# A nanobody interface on a Pseudomonas DUF4440 protein

A tryptophan on a strand of the target, a DUF4440 domain-containing protein from Pseudomonas, lay against a tyrosine in the CDR3 loop of the starting nanobody. All structures and effects on binding described here were computed, not measured.

Target sequence: MELEQLLFGLEEELLEGATRSDAVRLSQLLADDFVEFGASGNVWGCKDEVIAGLQEEVFSVRRMSGFAVKVLGEGVALVTYRCHREGVGDSLRSSVWREEKGRWRMVFHQGTPAAVV

Starting nanobody (VHH): QVQLQESGGGLVQPGGSLRLSCAASGDILSFYGEGWYRQSPGKQRELVATIDRDGGTSHVYSVKGRFTISRENAKNAWYLQMNSLKPEDTGVYYCHAAGYLDRDSWGQGTQVTVSS

A model of the two together, with the target as the first chain:
């Protein structure tokens, strides 16, 4: 399977309400050293915080566009895309993925609010 | 689940002041920060100010020096003090709780109108 198709599938899965409320599946998709920078501020969150927060989410549908993968090295990839949430607006998203023992896990995520285009 | 409710909006003359309040019900501590957004007629909702869990604040350039965000942890509330208001500040103001992996919570909005 081509790496772009694999990572697209994993990113799409992370946008699904079923996955976002499933702590076990999230733990499989996020690396143990996962970090996310907060889009609006000066802080970052670790894996357990992120998973716990999603248990309280009121879900809304998201769509990706402009999906791209840049291979940074063996078993390391940068993913970027535009995320659209109806009624909220767009954000640009970036993720770093690392292959760990035959599994790809997200090690970094950040979103940036974006102007509508 | 967290619910957010704004208050304090209204009609004010240019140069005037308003103080917006956001009251949260539920567990706000699962969010990494709080903030205010606004939406002017015909425009996209835009960030105004943020305050993080550690008390660090940020304000967009257009309101810096005029608007101040603050928080009262004991009341599960945060505020936007808006001074030296201009007609360009007119819009619907939303309180916002920021969550990781695009998990956010929003208030219903309160109208601010700056007009002579």
């Amino acid at each position: 399977m081509e790496l772009e198709q694999l990572l697209f599938g994993l990113e799409e899965e992370l946008l699904e309400g079923a996955t976002r409320s499933d702590a076990v599946r999230l733990s499989q998709l996020l690396a143990d050293d996962f970090v996310e920078f907060g889009a609006s501020g000066n802080v970052w969150g670790c894996k357990d915080e992120v998973i716990a927060g999603l248990q309280e989410e009121v879900f809304s549908v998201r769509r990706m566009s402009g999906f791209a993968v840049k291979v940074l090295g063996e078993g390391v990839a940068l993913v970027t895309y535009r995320c659209h949430r109806e009624g909220v607006g767009d954000s640009l998203r970036s993720s770093v993925w690392r292959e760990e023992k035959g599994r790809w896990r997200m090690v970094f995520h950040q979103g940036t609010p974006a102007a509508v285009v | 689940q967290v619910q957010l409710q704004e208050s304090g909006g209204g009609l004010v003359q240019p140069g005037g002041s308003l103080r917006l309040s956001c009251a949260a019900s539920g567990d706000i501590l699962s969010f990494y920060g709080e903030g205010w957004y606004r939406q002017s007629p015909g425009k996209q909702r835009e960030l105004v100010a943020t305050i993080d869990r550690d008390g660090g604040t940020s304000h967009v350039y257009s309101v810096k020096g005029r608007f101040t965000i603050s928080r009262e942890n004991a009341k599960n509330a945060w505020y936007l003090q808006m001074n030296s208001l201009k007609p360009e500040d007119t819009g619907v103001y939303y309180c916002h709780a920021a969550g990781y992996l695009d998990r956010d919570s929003w208030g219903q909005g309160t109208q601010v109108t700056v007009s002579s």

Residues were numbered sequentially along each chain, without an antibody numbering scheme. Each candidate was made from the running best, initially the starting design, and compared with it.

## CDR3 along the target helix and arginines

The first candidate combined Y32T in the binder's CDR1 with R103H in CDR3, and it ranked lower than the starting design. Y32 had rested against target G38 and V43 and hydrogen-bonded to the A39 backbone. R103 had lain along target G53, L54, E56 and E57, with a hydrogen bond to the G53 backbone. Both replacements were shorter and may have fallen short of these partners, but the new complex could not be modelled reliably.

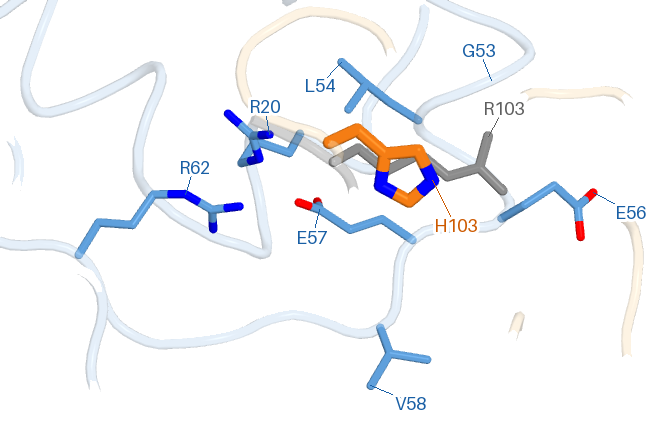
Binder swap R103H near target G53, L54, E56 and E57, with the old side chain in gray, the new one in orange and target residues in blue. Only one of the repeated predictions is pictured each time, with dashes for its possible hydrogen bonds; only those that persist from model to model count as bonds in the text.

With the CDR3 swaps A98H and L101Y, predicted affinity was lower. A98 had no consistent partner, whereas L101 had fitted against target V50, L54 and H109 while its backbone hydrogen-bonded to R20 and E36. The placement of the new rings was uncertain, and either could have crowded the loop.

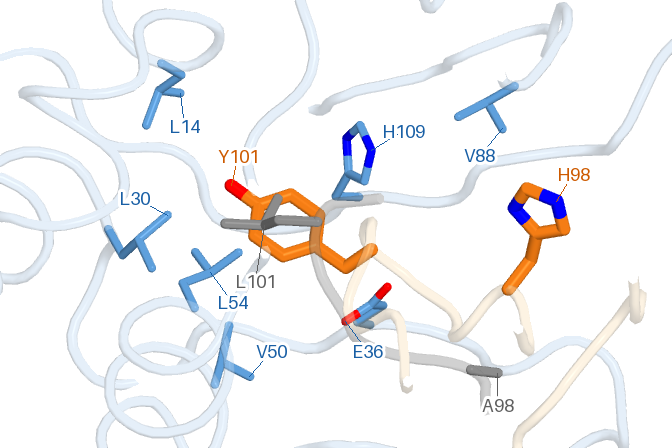
Binder swaps L101Y and A98H, with target E36, V50, L54 and H109.

Pairing L101K with R103Y sent computed binding down. The first swap put a charge where leucine had met the nonpolar target residues V50 and L54, and the second removed a positive charge beside target E56 and E57. Either could have been costly, although no dependable structure emerged to tell them apart.

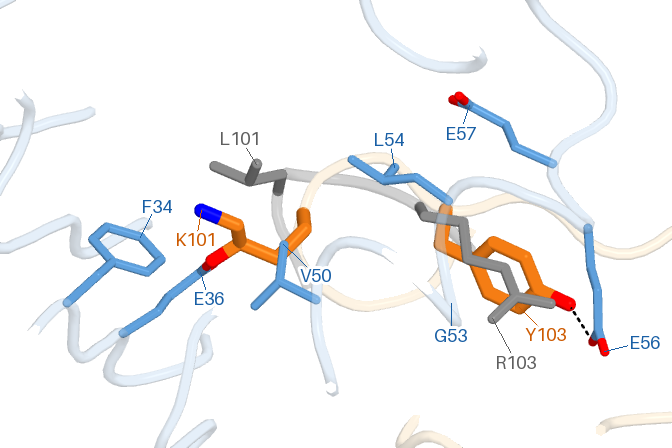
Binder swaps L101K and R103Y, with target V50, L54, E56 and E57.

The single CDR3 swap D104T ranked higher and gave a new running best. Aspartate had only grazed target R85, whereas threonine formed a hydrogen bond with it, which suggested that a well-placed neutral group was worth more than a loosely placed opposite charge. Elsewhere, binder D52 gained a hydrogen bond to target S40, while binder Q44 and T50 lost their respective contacts with target A115 and S40.

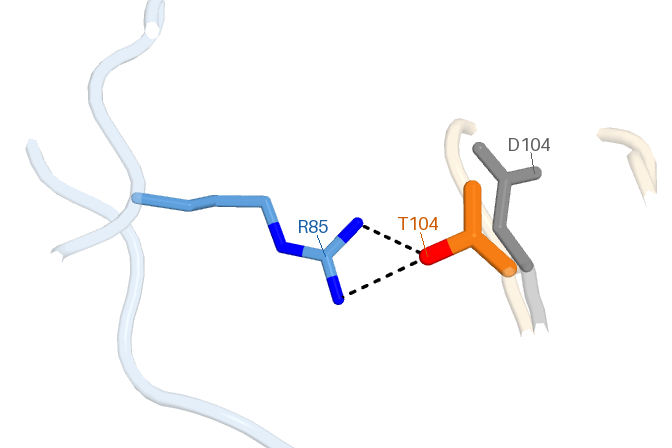
Binder swap D104T beside target R85.

## CDR2, CDR3 and the surface around target W44

On the T104 background, D27E in CDR1 and D52Y in CDR2 made predicted affinity far lower. D27 had no regular contact, but D52 had hydrogen-bonded to target S40 and N42 and leaned on S40 and V43. A bulky tyrosine would probably struggle to reproduce those close polar contacts, although its position was unresolved and its effect was not separated from that of D27E.

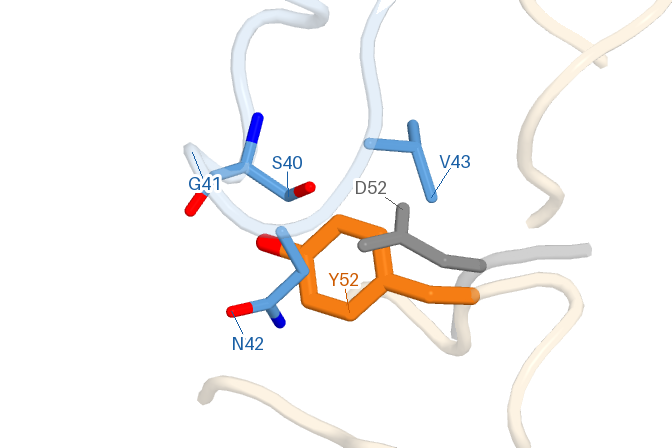
Binder swap D52Y, overlaid on the earlier pose, with target S40, G41, N42 and V43.

The candidate carrying Y100F and R103L ranked far lower. Binder Y100 had nestled among target E36, W44, G45 and V50, hydrogen-bonding to the backbone of W44 and G45, while R103 had bonded to the target G53 backbone. Both swaps kept hydrophobic bulk but removed side-chain hydrogen bonding, a plausible cause that the uncertain model could not confirm.

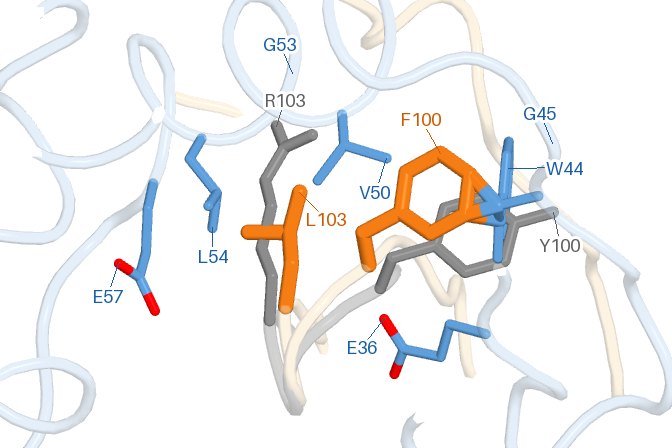
Binder swaps Y100F and R103L, with target E36, W44, G45, G53 and E57.

When R53L in CDR2 accompanied L101H, computed binding went down sharply. Binder R53 had not engaged the target steadily, which made position 101 the likelier cause. A flat, polar histidine may have been a poor substitute for leucine against target V50, L54 and H109, but neither new side chain could be located with confidence.

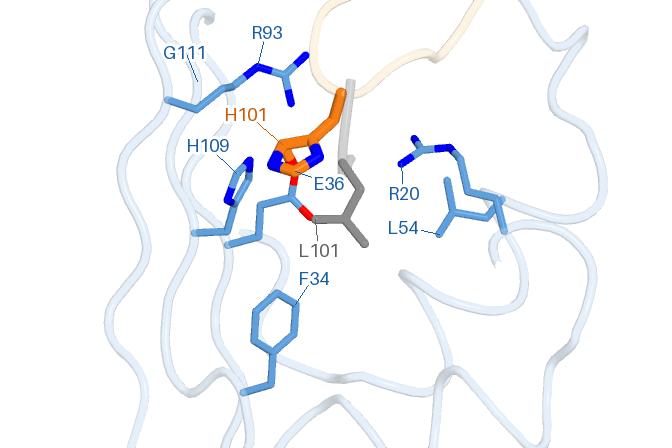
Binder swap L101H among target R20, F34, E36, L54 and H109.

R103G, made alone, ranked lower than the running best. Arginine had stretched along target G53, E56 and E57, and glycine left no side chain to cover that surface. It may also have loosened CDR3, although the prediction settled on no clear arrangement.

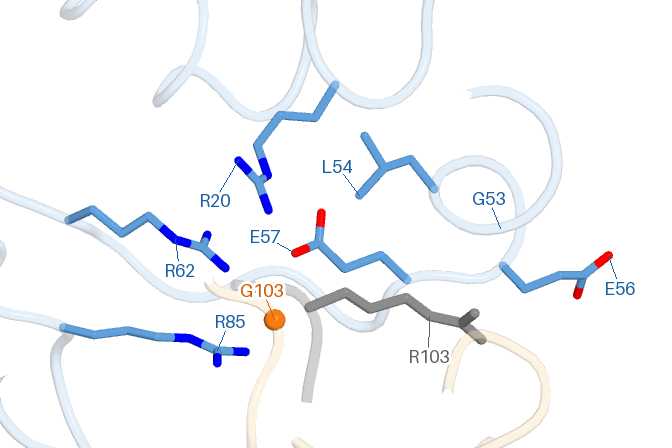
Binder swap R103G beside target G53, L54, E56 and E57.

The adjacent CDR3 swaps G99A and Y100F gave a much lower predicted affinity, with no trustworthy structure. Phenylalanine lacked the hydroxyl available to Y100 for bonding to the target backbone at W44 and G45. G99 had made no lasting contact, but glycine permits backbone shapes that alanine disfavors, so a change in the loop was also possible.

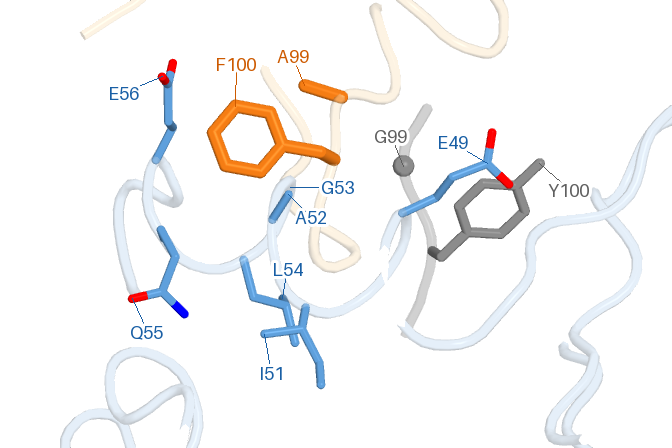
Binder swaps Y100F and G99A, overlaid on the earlier pose, with target E49, A52, G53 and L54.

For R103F alone, computed binding fell steeply. The phenyl ring, whose position remained uncertain, could neither donate a hydrogen bond to target G53 as arginine could nor complement the acidic E56 and E57. Since the loss exceeded that with glycine, a large nonpolar group appeared less suitable here than no side chain at all.

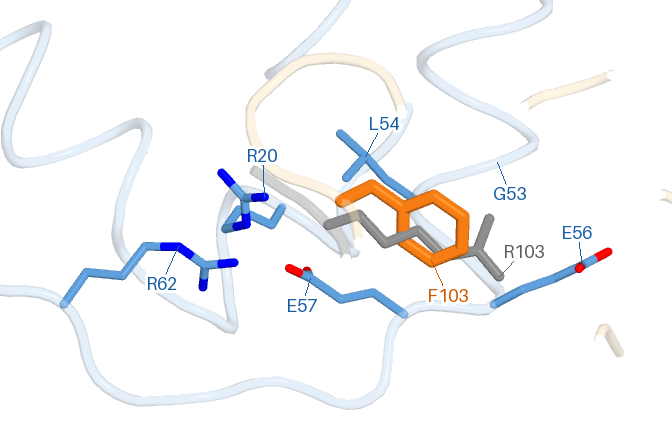
Binder swap R103F near target G53, E56, E57 and R62.

D27Y together with R103L ranked far lower. D27 had no stable contact to lose, whereas leucine replaced the polar arginine that had lain along target G53, E56 and E57. The new contacts could not be established, but the result agreed with the idea that this surface disfavored a nonpolar partner.

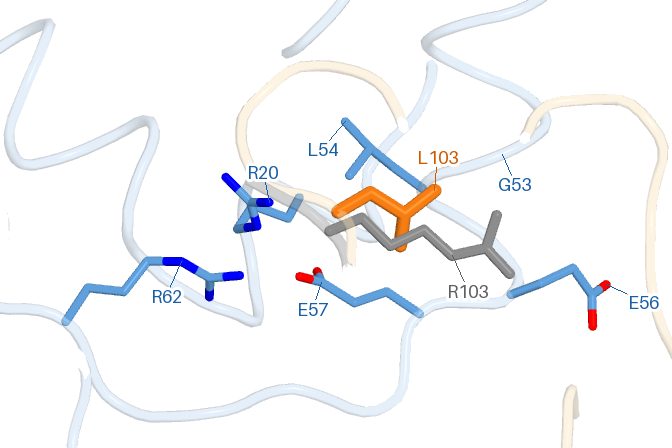
Binder swap R103L, with target G53, L54, E56 and E57.

With L101Y as the only swap, predicted affinity was far lower, and no convincing bound arrangement was found. Tyrosine was therefore unfavorable even without the earlier A98H. The space bounded by target V50, L54 and H109 may have been too tight for the ring, and displacing the loop would also have endangered its backbone bonds to target R20 and E36.

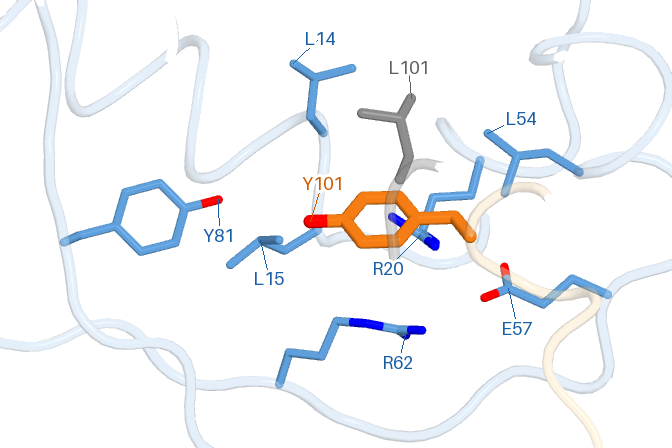
Binder swap L101Y, overlaid on the earlier pose, with target L14, L15, R20 and L54.

## The target loop at A39 and S40

The CDR2 swaps T50S and D52P brought computed binding far down. T50 had no persistent contact in the running best, while D52 had hydrogen-bonded to target S40 and N42. Proline removed that carboxylate and restricted the backbone, which may have distorted CDR2, although the model was too uncertain to show it.

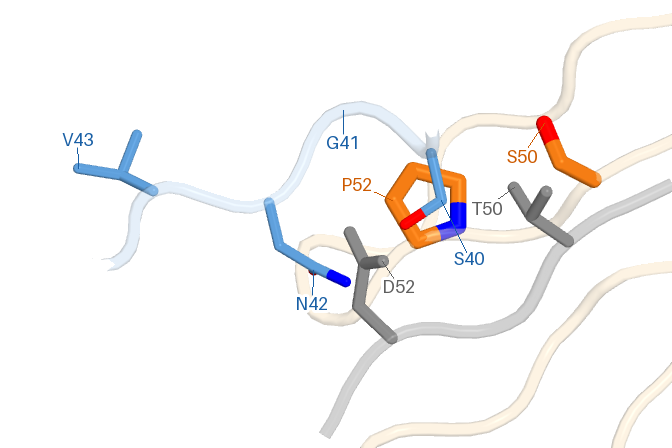
Binder swaps D52P and T50S beside target S40, G41, N42 and V43.

A candidate with D27N and Y32R, both in CDR1, ranked lower. Of the original pair, only Y32 had held the target, through G38, V43 and the A39 backbone. A flexible, charged arginine may have covered this patch less well than an aromatic ring, but its contacts could not be assigned.

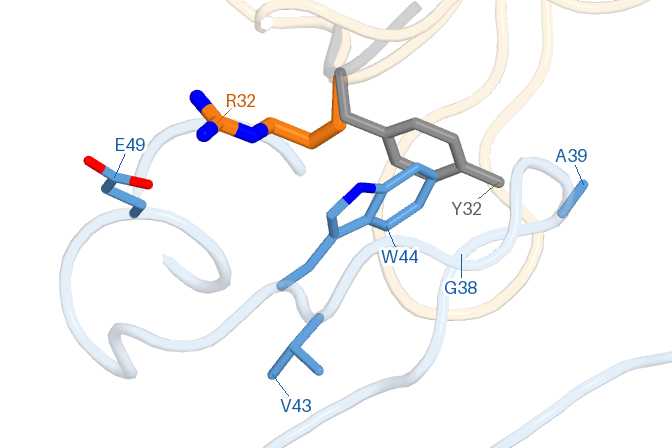
Binder swap Y32R, with target G38, A39, V43 and W44.

With G33D in CDR1 and T50I in CDR2, computed binding went up, and both swaps joined T104 in the running best. Neither original residue had touched the target consistently. D33 hydrogen-bonded to the backbone of target A39 and S40 and to the S40 side chain, while I50 settled against the same residues. A carboxylate suits backbone amides and a serine hydroxyl, and isoleucine adds nonpolar surface, so either swap could have supplied the gain. Binder Y32 also traded target V43 for packing against E36 and W44 and a hydrogen bond to E36, while binder Y100 lost its bond to the W44 backbone.

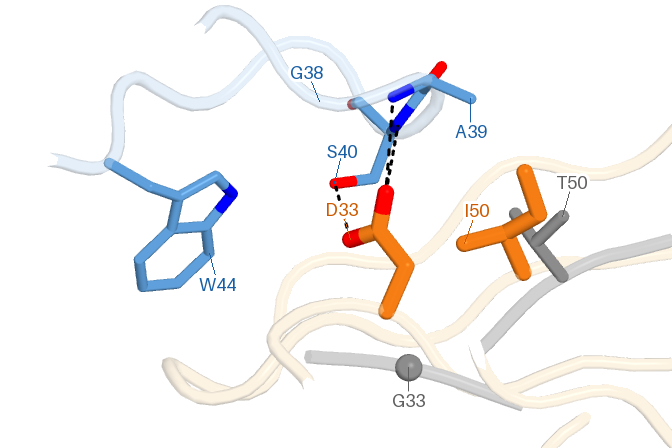
Binder swaps G33D and T50I, with target G38, A39, S40 and W44.

## The target helix from E49 to E56

The combination of D27K and R103N ranked far higher and became the running best. In the preceding design, binder D27 had sat close to the like-charged target E56. K27 instead lay against that glutamate, plausibly relieving a repulsion. N103 kept arginine's contacts with target L54 and E57 but gave up those with G53, including the hydrogen bond.

The binder also shifted on the target. Its F31 came to rest on target A52 and G53, its Q1 exchanged packing against target V58 for a backbone-to-backbone hydrogen bond, and its Y32 let go of target E36. Neither swap was tested alone, so the gain could not be divided between them.

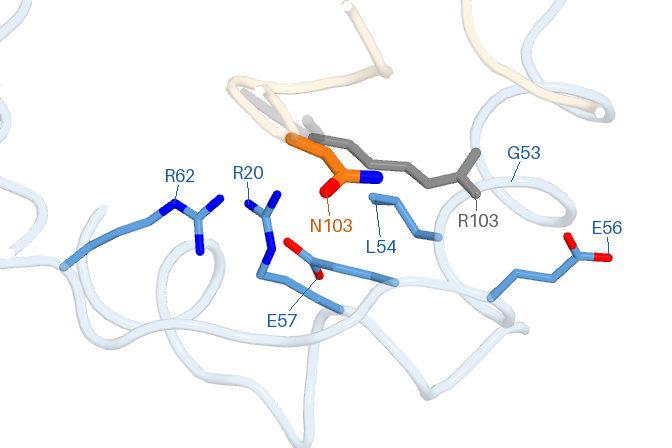
Binder swap R103N near target G53, L54, E56 and E57.

Introducing Y100K made predicted affinity far lower, and the swap was not kept. In the running best, Y100 had lain against target W44, E49 and V50 and hydrogen-bonded to E49. Lysine could in principle have paired with that glutamate, but it was not placed reliably, and the result suggested that charge could not replace the broad tyrosine ring.

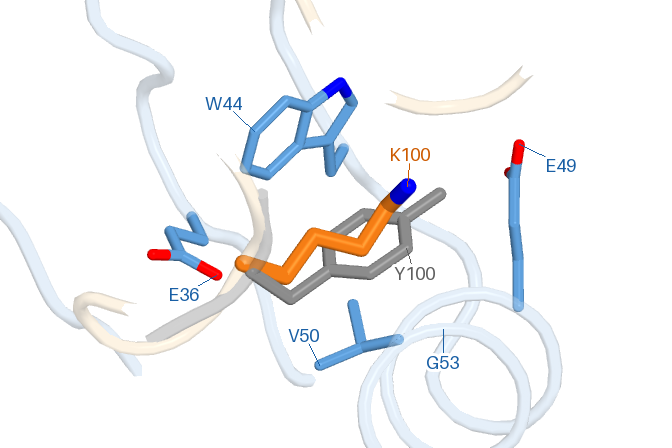
Binder swap Y100K among target E36, W44, E49 and V50.

## The interface as a whole

The best design overall carried D27K, G33D, T50I, R103N and D104T. It ranked far higher than the starting nanobody, and its interface was predicted with confidence.

Final nanobody: QVQLQESGGGLVQPGGSLRLSCAASGKILSFYDEGWYRQSPGKQRELVAIIDRDGGTSHVYSVKGRFTISRENAKNAWYLQMNSLKPEDTGVYYCHAAGYLDNTSWGQGTQVTVSS

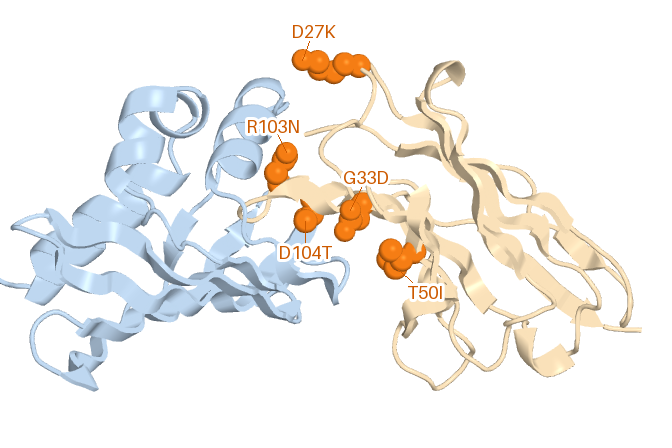
The whole final complex, with the target in pale blue, the binder in pale orange and side chains that differ from the start as orange spheres.

The predictions favored an interface centered on the binder's CDR3. Position 100 suited a tyrosine lying against target W44 and V50 and bonding to E49. Position 101 suited a leucine fitted among target F34, V50, L54 and H109, with its backbone held by R20 and E36. Binder D102 formed salt bridges with target R62, R85 and R93, although it was never varied, and threonine at 104 served R85 better than aspartate did.

Around this core, the predictions favored two pairs of binder residues, each supported only as a pair. Aspartate at 33 with isoleucine at 50 engaged target S40, with the aspartate also bonding to N42 and W44 in the final complex. Lysine at 27 with a compact, polar asparagine at 103 matched the acidic stretch at target E56 and E57.

The clearest choices to avoid, each computed alone, were lysine at 100, tyrosine at 101, and phenylalanine or glycine at 103. With less certainty, because other swaps came with them, the predictions also disfavored replacing binder Y32 or D52, removing the Y100 hydroxyl, and placing lysine or histidine at 101.